A nanobody against a bacterial putative GTP cyclohydrolase 1 type 2

The target is a putative GTP cyclohydrolase 1 type 2 from bacteria: MYKLVFFVPESHKELVKEAIFNAGAGQFDGYEFCSWETLGTGQFRPLSGSQPFIGESGKIEQVNEYRVETICTNDTIKAAVSALKLAHPYEEPAYQYWLVNQEDF

The starting nanobody, numbered sequentially along its chain: EVQLVESGGGLVQPGGSLTLSCAASGFAVSIYNMAWYRQAPGKKRELVAGILFTGVLIYMDSVKGRFTISRDNAKNSVYLQMNSLRAEDTAVYYCARRPKDGKPSSGDSDSWGQGTLVTVSS

A model of the two together, with the target as the first chain:
């Protein structure tokens, strides 16, 4: 199974969560819509030639955003990432997924 | 050449219905993620409804139970049936082709229609 993590502003957090859950993310043994999230500070410095949504080239920017994580199966990860991209306000949203084991404690 | 042409917008009273159509050419709607977005004055463009290449349907909470997205592969078209319209649904509605699953390949860029205006006035 996959751990899926993404970063999203508060204004779209619930929309993006709903989109990926409807695509099959967050299902685990009799539960659905399973996720965990935390509010944090994102940081970046846009490089020259970039088209930043926030901030100025060469200047460190800080924004409040949520780090949201959930799980996906091999069968749902592609649909979940597709749904994330549909609902996310940024054209290139920050997200990662990787294989995890959760069985055999 | 990829093209998306929206139609079906207009002026409607609260509680009324409209059907938006998106005619696509230059690609098959059945193999892409297709979506309707809307943009009200002074607001960011946001997702209304999507139909993924897998067939999965996505709806905003505010439109669930009122709007239905569908596609007709034979006509290469995507539709948005809008029922029980409210003043807050007033916006320009855009049809979009979104990239396939997270592959960053060239030639799989976003495509947008010109938009169709929906006005719901009391």
């Amino acid at each position: 199974m996959y751990k899926l993590v993404f970063f999203v502003p508060e204004s779209h957090k619930e929309l993006v969560k709903e989109a990926i859950f409807n695509a099959g993310a967050g299902q685990f043994d009799g539960y659905e819509f399973c996720s965990w999230e935390t509010l944090g500070t994102g940081q970046f410095r846009p490089l020259s030639g970039s088209q930043p949504f926030i901030g100025e080239s060469g200047k460190i920017e800080q924004v409040n955003e949520y780090r949201v994580e959930t799980i996906c199966t091999n069968d749902t990860i592609k649909a979940a990432v597709s749904a994330l991209k549909l609902a996310h306000p940024y054209e290139e949203p920050a997200y990662q997924y990787w294989l995890v084991n959760q069985e055999d404690f | 050449e990829v093209q998306l042409v929206e139609s079906g917008g207009g002026l409607v009273q609260p509680g009324g219905s409209l059907t938006l159509s998106c005619a696509a050419s230059g690609f098959a709607v059945s193999i892409y993620n297709m979506a309707w977005y809307r943009q009200a004055p002074g607001k960011k463009r946001e997702l209304v409804a999507g139909i993924l290449f897998t067939g999965v349907l996505i709806y905003m909470d505010s439109v669930k139970g009122r709007f239905t997205i569908s596609r007709d592969n034979a006509k290469n078209s995507v539709y948005l049936q809008m029922n029980s319209l409210r003043a807050e649904d007033t916006a320009v509605y855009y049809c979009a082709r979104r990239p396939k699953d997270g592959k960053p390949s060239s030639g799989d860029s976003d495509s947008w229609g010109q938009g169709t205006l929906v006005t719901v006035s009391s």

All structures and binding outcomes here come from computation, and none has been measured.

The first mutant is N33D/L52F/V56I. In the starting nanobody, Asn33 hydrogen-bonds to target Ser82 and touches Leu86, Leu52 lies against target Ala79, Ser82 and Leu86, and Val56 meets target Ala23. The mutant is a far poorer predicted binder, with no reliable placement on the target. Added charge or bulk may suit this largely nonpolar helical surface badly.

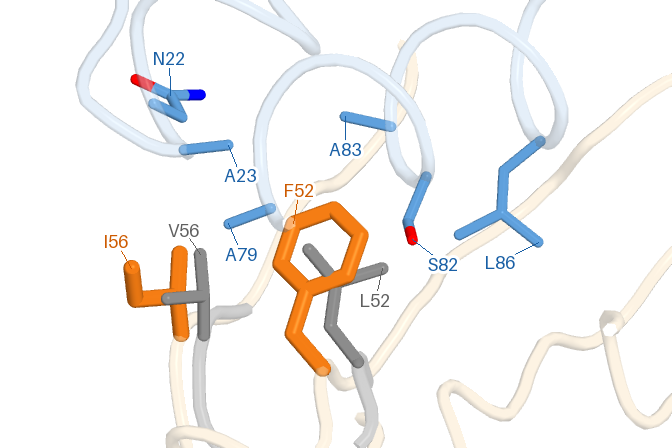
L52F and V56I, with old side chains gray and new ones orange, near target Ala23, Ala79, Ser82 and Leu86 in blue. Throughout, dashed lines are the polar contacts of just the one model drawn; some don't hold up in repeat predictions, and the text doesn't count them.

L52W/I58H changes the same CDR2 leucine along with Ile58, which rests on target Ala19, Asn22, Ala23 and Ala83. It comes out far behind the start in the prediction. No dependable pose emerges, perhaps because rigid rings fit these helices less well than aliphatic chains.

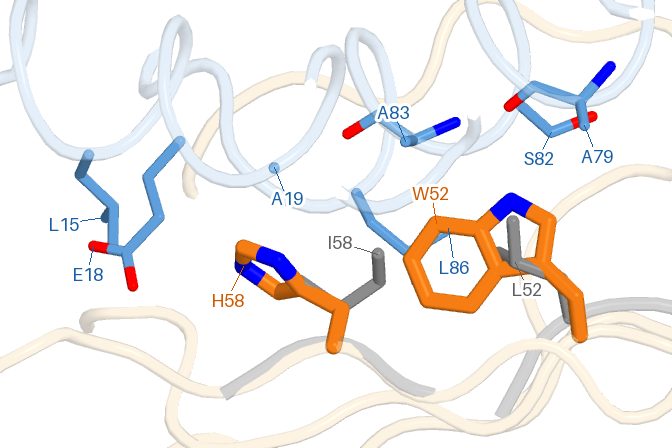
L52W and I58H, laid onto the earlier pose, near target Ala19, Ala79, Ala83 and Leu86.

F53G/D110S removes a CDR2 ring that only grazes target Ser82 and a CDR3 carboxylate close to target Glu91. The pair is predicted to be beneficial and becomes the best design so far. The nanobody shifts, Gly53 makes no lasting contact, and Ser110 hydrogen-bonds to Glu91 through side chain and backbone. Trading repulsion for hydrogen bonding may help, though neither substitution is tested alone.

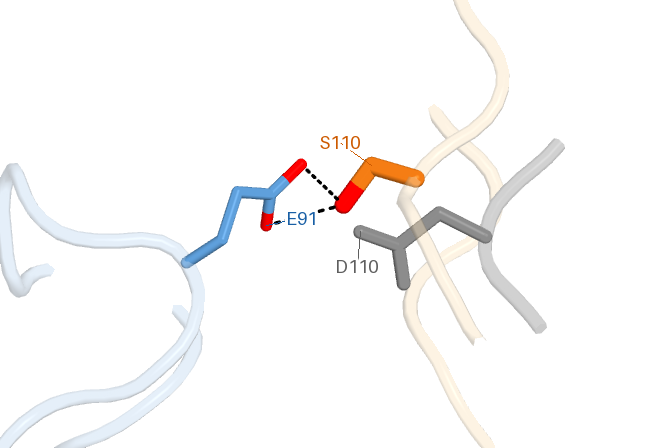
D110S beside target Glu91.

On this new background, D101T/S105T/S110Y alters CDR3, where Asp101 hydrogen-bonds to target Ser82, Ser105 brushes target Glu92, and Ser110 bonds to target Glu91. The result is a large predicted loss. Disrupted hydrogen bonds could be responsible, but the complex is too uncertain to tell.

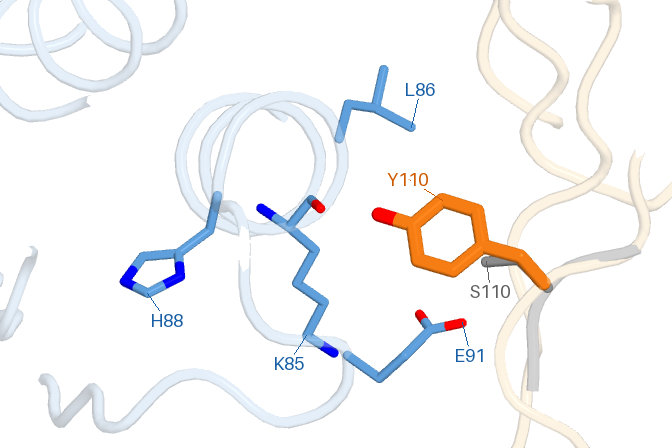
S110Y, laid onto the earlier pose, near target Lys85, Leu86, His88 and Glu91.

L52I/K100W replaces Leu52, now against target Ala79 and Ser82, and CDR3 Lys100, which has no stable partner. This mutant is less likely to bind, by the model, than the best design so far. Ile52 touches target Ser82 and Leu86, Trp100 finds nothing to hold, and binder Ala35 loses Leu86. The tryptophan apparently offers nothing here to offset the altered packing.

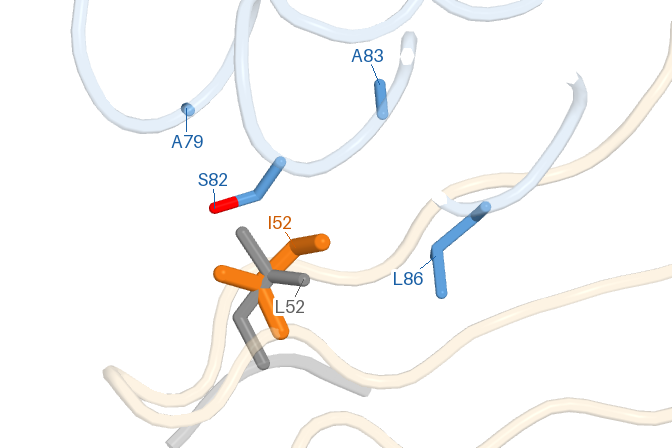
L52I near target Ala79, Ser82, Ala83 and Leu86.

Y59A/R98S shortens two side chains. Tyr59 of CDR2 bonds through its backbone to target Asn22, while Arg98 of CDR3 bonds to the backbone of target Lys85 and leans on Leu86. The mutant falls far behind in the prediction. In a shifted pose, Ala59 just reaches target Leu15, Ser98 is disengaged, and binder Ala35 and Tyr37 both lose target Leu86. The long arginine may help seat the nanobody on this helix.

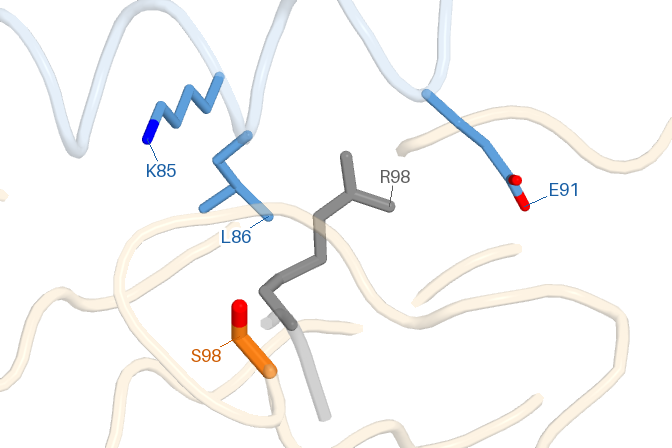
R98S near target Lys85, Leu86 and Glu91.

L52I/G53F/K100W again changes Leu52, on target Ala79 and Ser82, and the unengaged Lys100, and also restores phenylalanine in place of the contact-free Gly53. It is a better predicted binder and becomes the best design so far. The pose moves: Ile52 touches Ala79 and Ser82, Phe53 covers both of these and target Lys78, and Trp100 also reaches Lys78. Only Phe53 separates this mutant from L52I/K100W, so the ring is favorable in this setting, probably because it now has a surface to lie on.

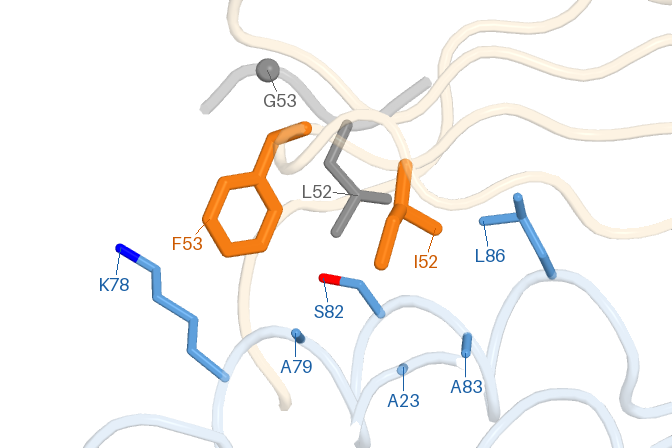
L52I and G53F near target Lys78, Ala79, Ser82 and Leu86.

From that design, I52L/W100E exchanges the isoleucine on target Ala79 and Ser82 and the tryptophan on target Lys78. The change is predicted to be strongly deleterious. Leu52 keeps the same partners, but Glu100 has no steady one, the nanobody shifts, and its Phe53 leaves Lys78 and Ala79. This suggests that the target lysine serves better as a packing surface than as a charge partner for position 100.

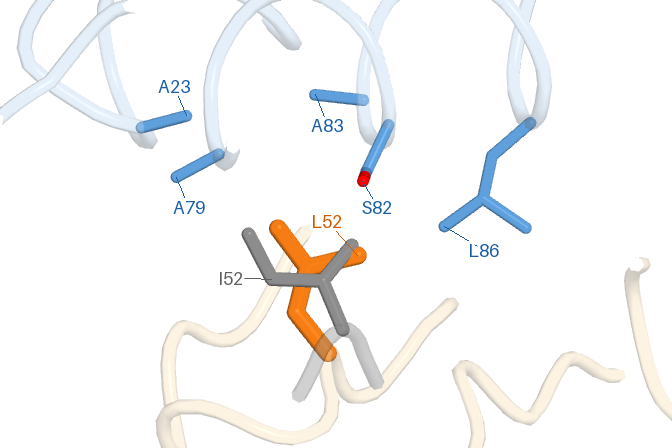
I52L near target Ala79, Ser82, Ala83 and Leu86.

G50W/D101I replaces a CDR2 glycine at the edge of target Leu86 and an aspartate whose backbone now bonds to target Lys85. By the model, this mutant is much less likely to bind, and its position is unresolved. Tryptophan may not fit beside Leu86, although losing the aspartate could also matter.

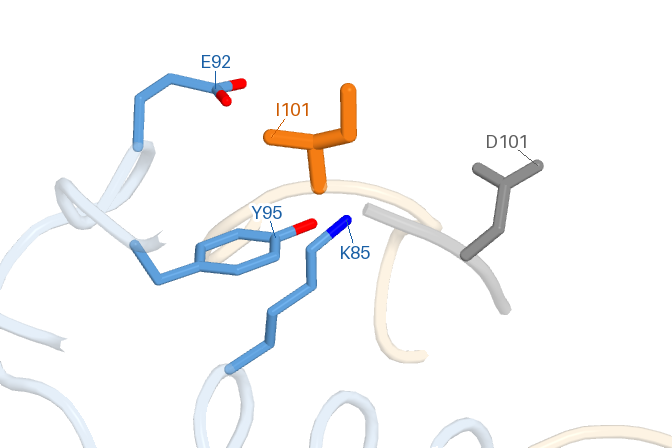
D101I, laid onto the earlier pose, near target Lys85, Glu92 and Tyr95.

I58F/P104K/S110F alters Ile58, which sits on target Ala19, Ala83 and Leu86, and two CDR3 residues currently without stable contacts. A large predicted loss follows. Yet Phe58 keeps those partners and adds target Ala87, Lys104 forms a salt bridge with target Glu92, and Phe110 skims target Leu86 and Glu91. The contacts do not explain the result.

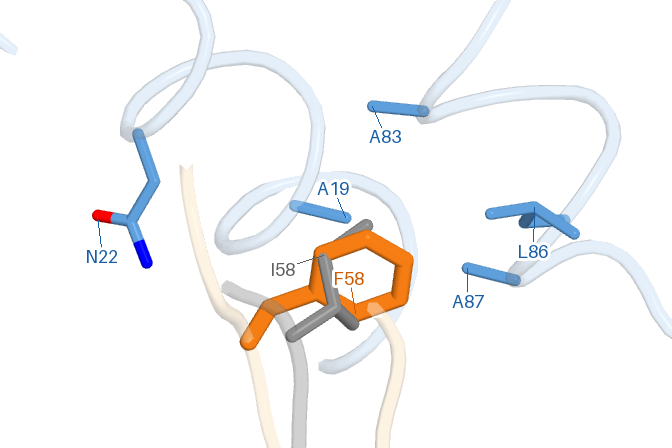
I58F near target Ala19, Ala83, Leu86 and Ala87.

N33H/I51L changes the CDR1 asparagine that bonds to target Ser82 and touches Leu86, plus a CDR2 isoleucine in marginal contact with Leu86. It is a much poorer predicted binder, lacking any well-defined pose. Histidine may be unable to reproduce the fit of the small neutral amide.

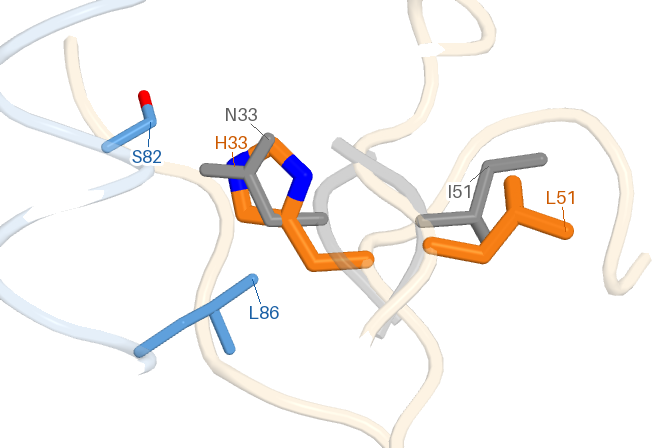
N33H and I51L near target Ser82 and Leu86.

F53W/G102Y enlarges the ring on target Lys78, Ala79 and Ser82, and a CDR3 glycine whose backbone bonds to target Tyr95. It comes out behind in the prediction. Trp53 hydrogen-bonds to Ser82, while Tyr102 lies against target Lys78, Val81 and Tyr97 and bonds through its backbone to Lys85 and Tyr95. Binder Trp100 loses Lys78 and binder Arg98 loses target Leu86, so the new contacts seem to displace useful ones.

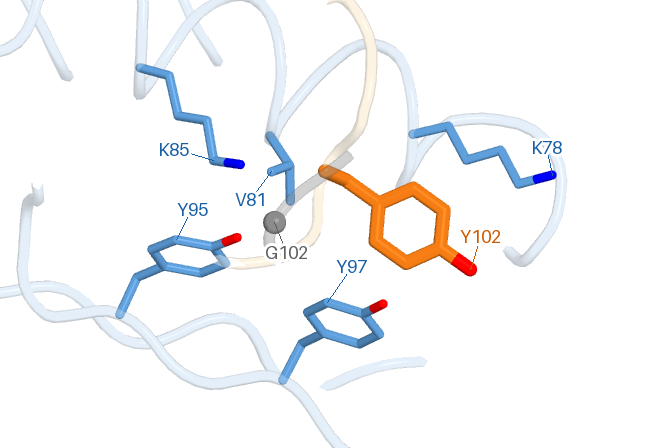
G102Y near target Lys78, Val81, Lys85, Tyr95 and Tyr97.

I58E/D101S replaces the isoleucine on target Ala19, Ala83 and Leu86 and the aspartate whose backbone bonds to target Lys85. It is predicted to be highly deleterious, and no trustworthy complex results. Burying a carboxylate among nonpolar side chains is a plausible cost.

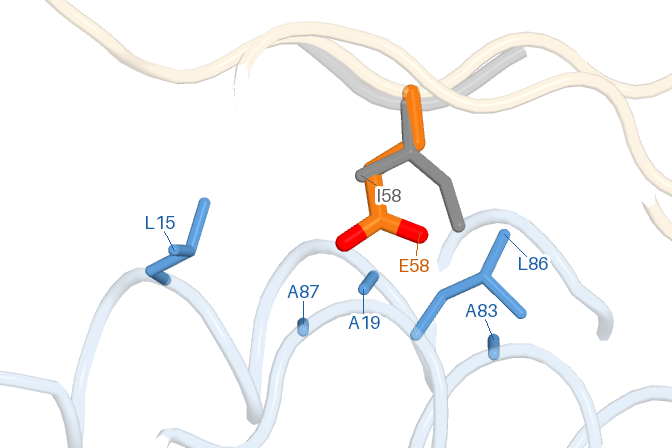
I58E, laid onto the earlier pose, near target Ala19, Ala83 and Leu86.

A35I/G50E changes two small residues by target Leu86: Ala35 of CDR1 presses against it, and Gly50 touches it lightly. The predicted loss is large, with no settled pose. There may be little room for bulk or charge around this leucine.

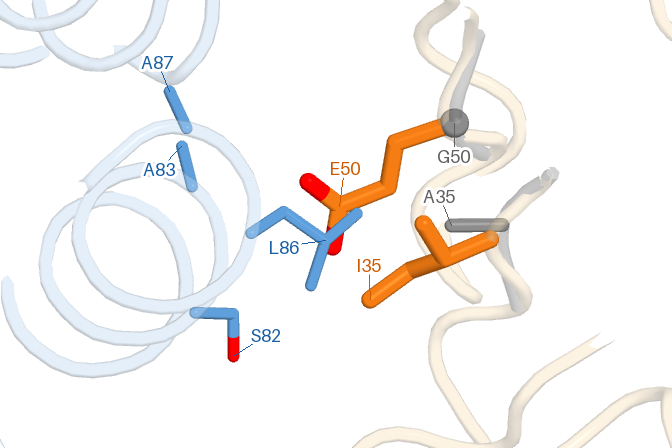
A35I and G50E, laid onto the earlier pose, near target Ser82, Ala83, Leu86 and Ala87.

F53I/R98W replaces the phenylalanine on target Lys78, Ala79 and Ser82, and the arginine that engages the target's Lys85 backbone, Leu86 and, by a salt bridge, Glu91. The mutant is far less likely to bind, by the model, and cannot be placed reliably. Isoleucine lacks the flat ring and tryptophan the positive charge, and either absence could contribute.

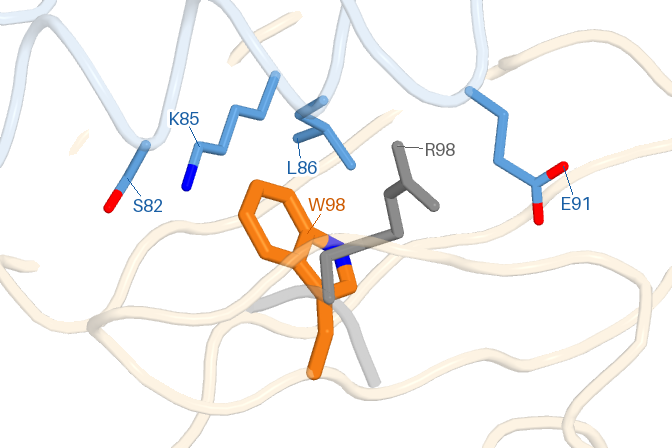
R98W near target Ser82, Lys85, Leu86 and Glu91.

V56Q/S110D changes the CDR2 valine on target Asn22 and Ala23 and returns the now unengaged Ser110 to aspartate. The outcome is a predicted gain, and both substitutions are kept. Gln56 retains the valine's contacts and adds hydrogen bonds to the backbone of target Ala19 and Ala23. Binder Arg98 gains a bond to the backbone of target Glu91, and the backbone of binder Pro99 bonds to target Lys85. Asp110 lies near the like charges of target Glu91 and Glu92, a cost the new bonds may outweigh, though the two substitutions are not tested separately.

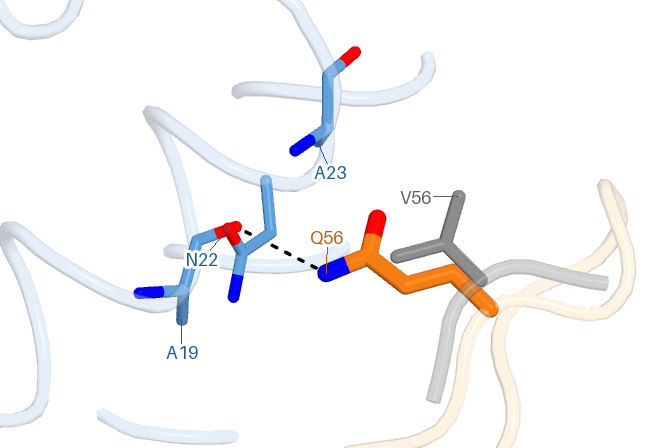
V56Q near target Ala19, Asn22 and Ala23.

This mutant is the best overall and a far better predicted binder than the start, from which it differs by L52I/V56Q/K100W: EVQLVESGGGLVQPGGSLTLSCAASGFAVSIYNMAWYRQAPGKKRELVAGIIFTGQLIYMDSVKGRFTISRDNAKNSVYLQMNSLRAEDTAVYYCARRPWDGKPSSGDSDSWGQGTLVTVSS

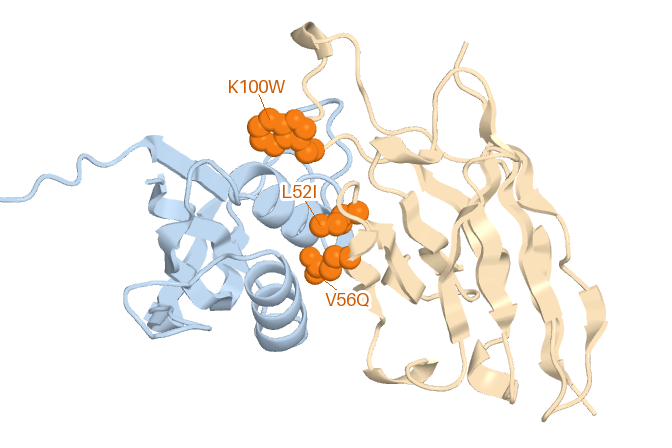
The whole final complex, with the target pale blue, the binder pale orange and side chains that differ from the start as orange spheres.

The predictions favor a binder that fits closely over the target helix from Lys78 to Ala87, especially Leu86. Binder Asn33, Ala35, Leu47, Ile52, Ile58 and Arg98 surround that leucine, and framework Tyr37 bonds to its backbone. The preferred side chains are small at 35 and 50, aliphatic at 52 and 58, and aromatic at 53 and 100, where Phe53 and Trp100 share target Lys78 and the tryptophan extends to target Val81, Ser82 and Tyr97.

Around this core, they favor neutral amides at 33 and 56, for target Ser82 and the backbone of Ala19 and Ala23, and arginine at 98 for the backbone of target Lys85 and Glu91. Framework Arg45 and Lys64 add salt bridges to target Glu91 and Glu18, respectively, while position 110 accepts serine or aspartate. The changes to avoid, all inferred from combined substitutions, are rings at 52, 58 or 110, bulk at 35 or 50, acids at 33, 50, 58 or 100, and replacement of binder Arg98 or Asp101.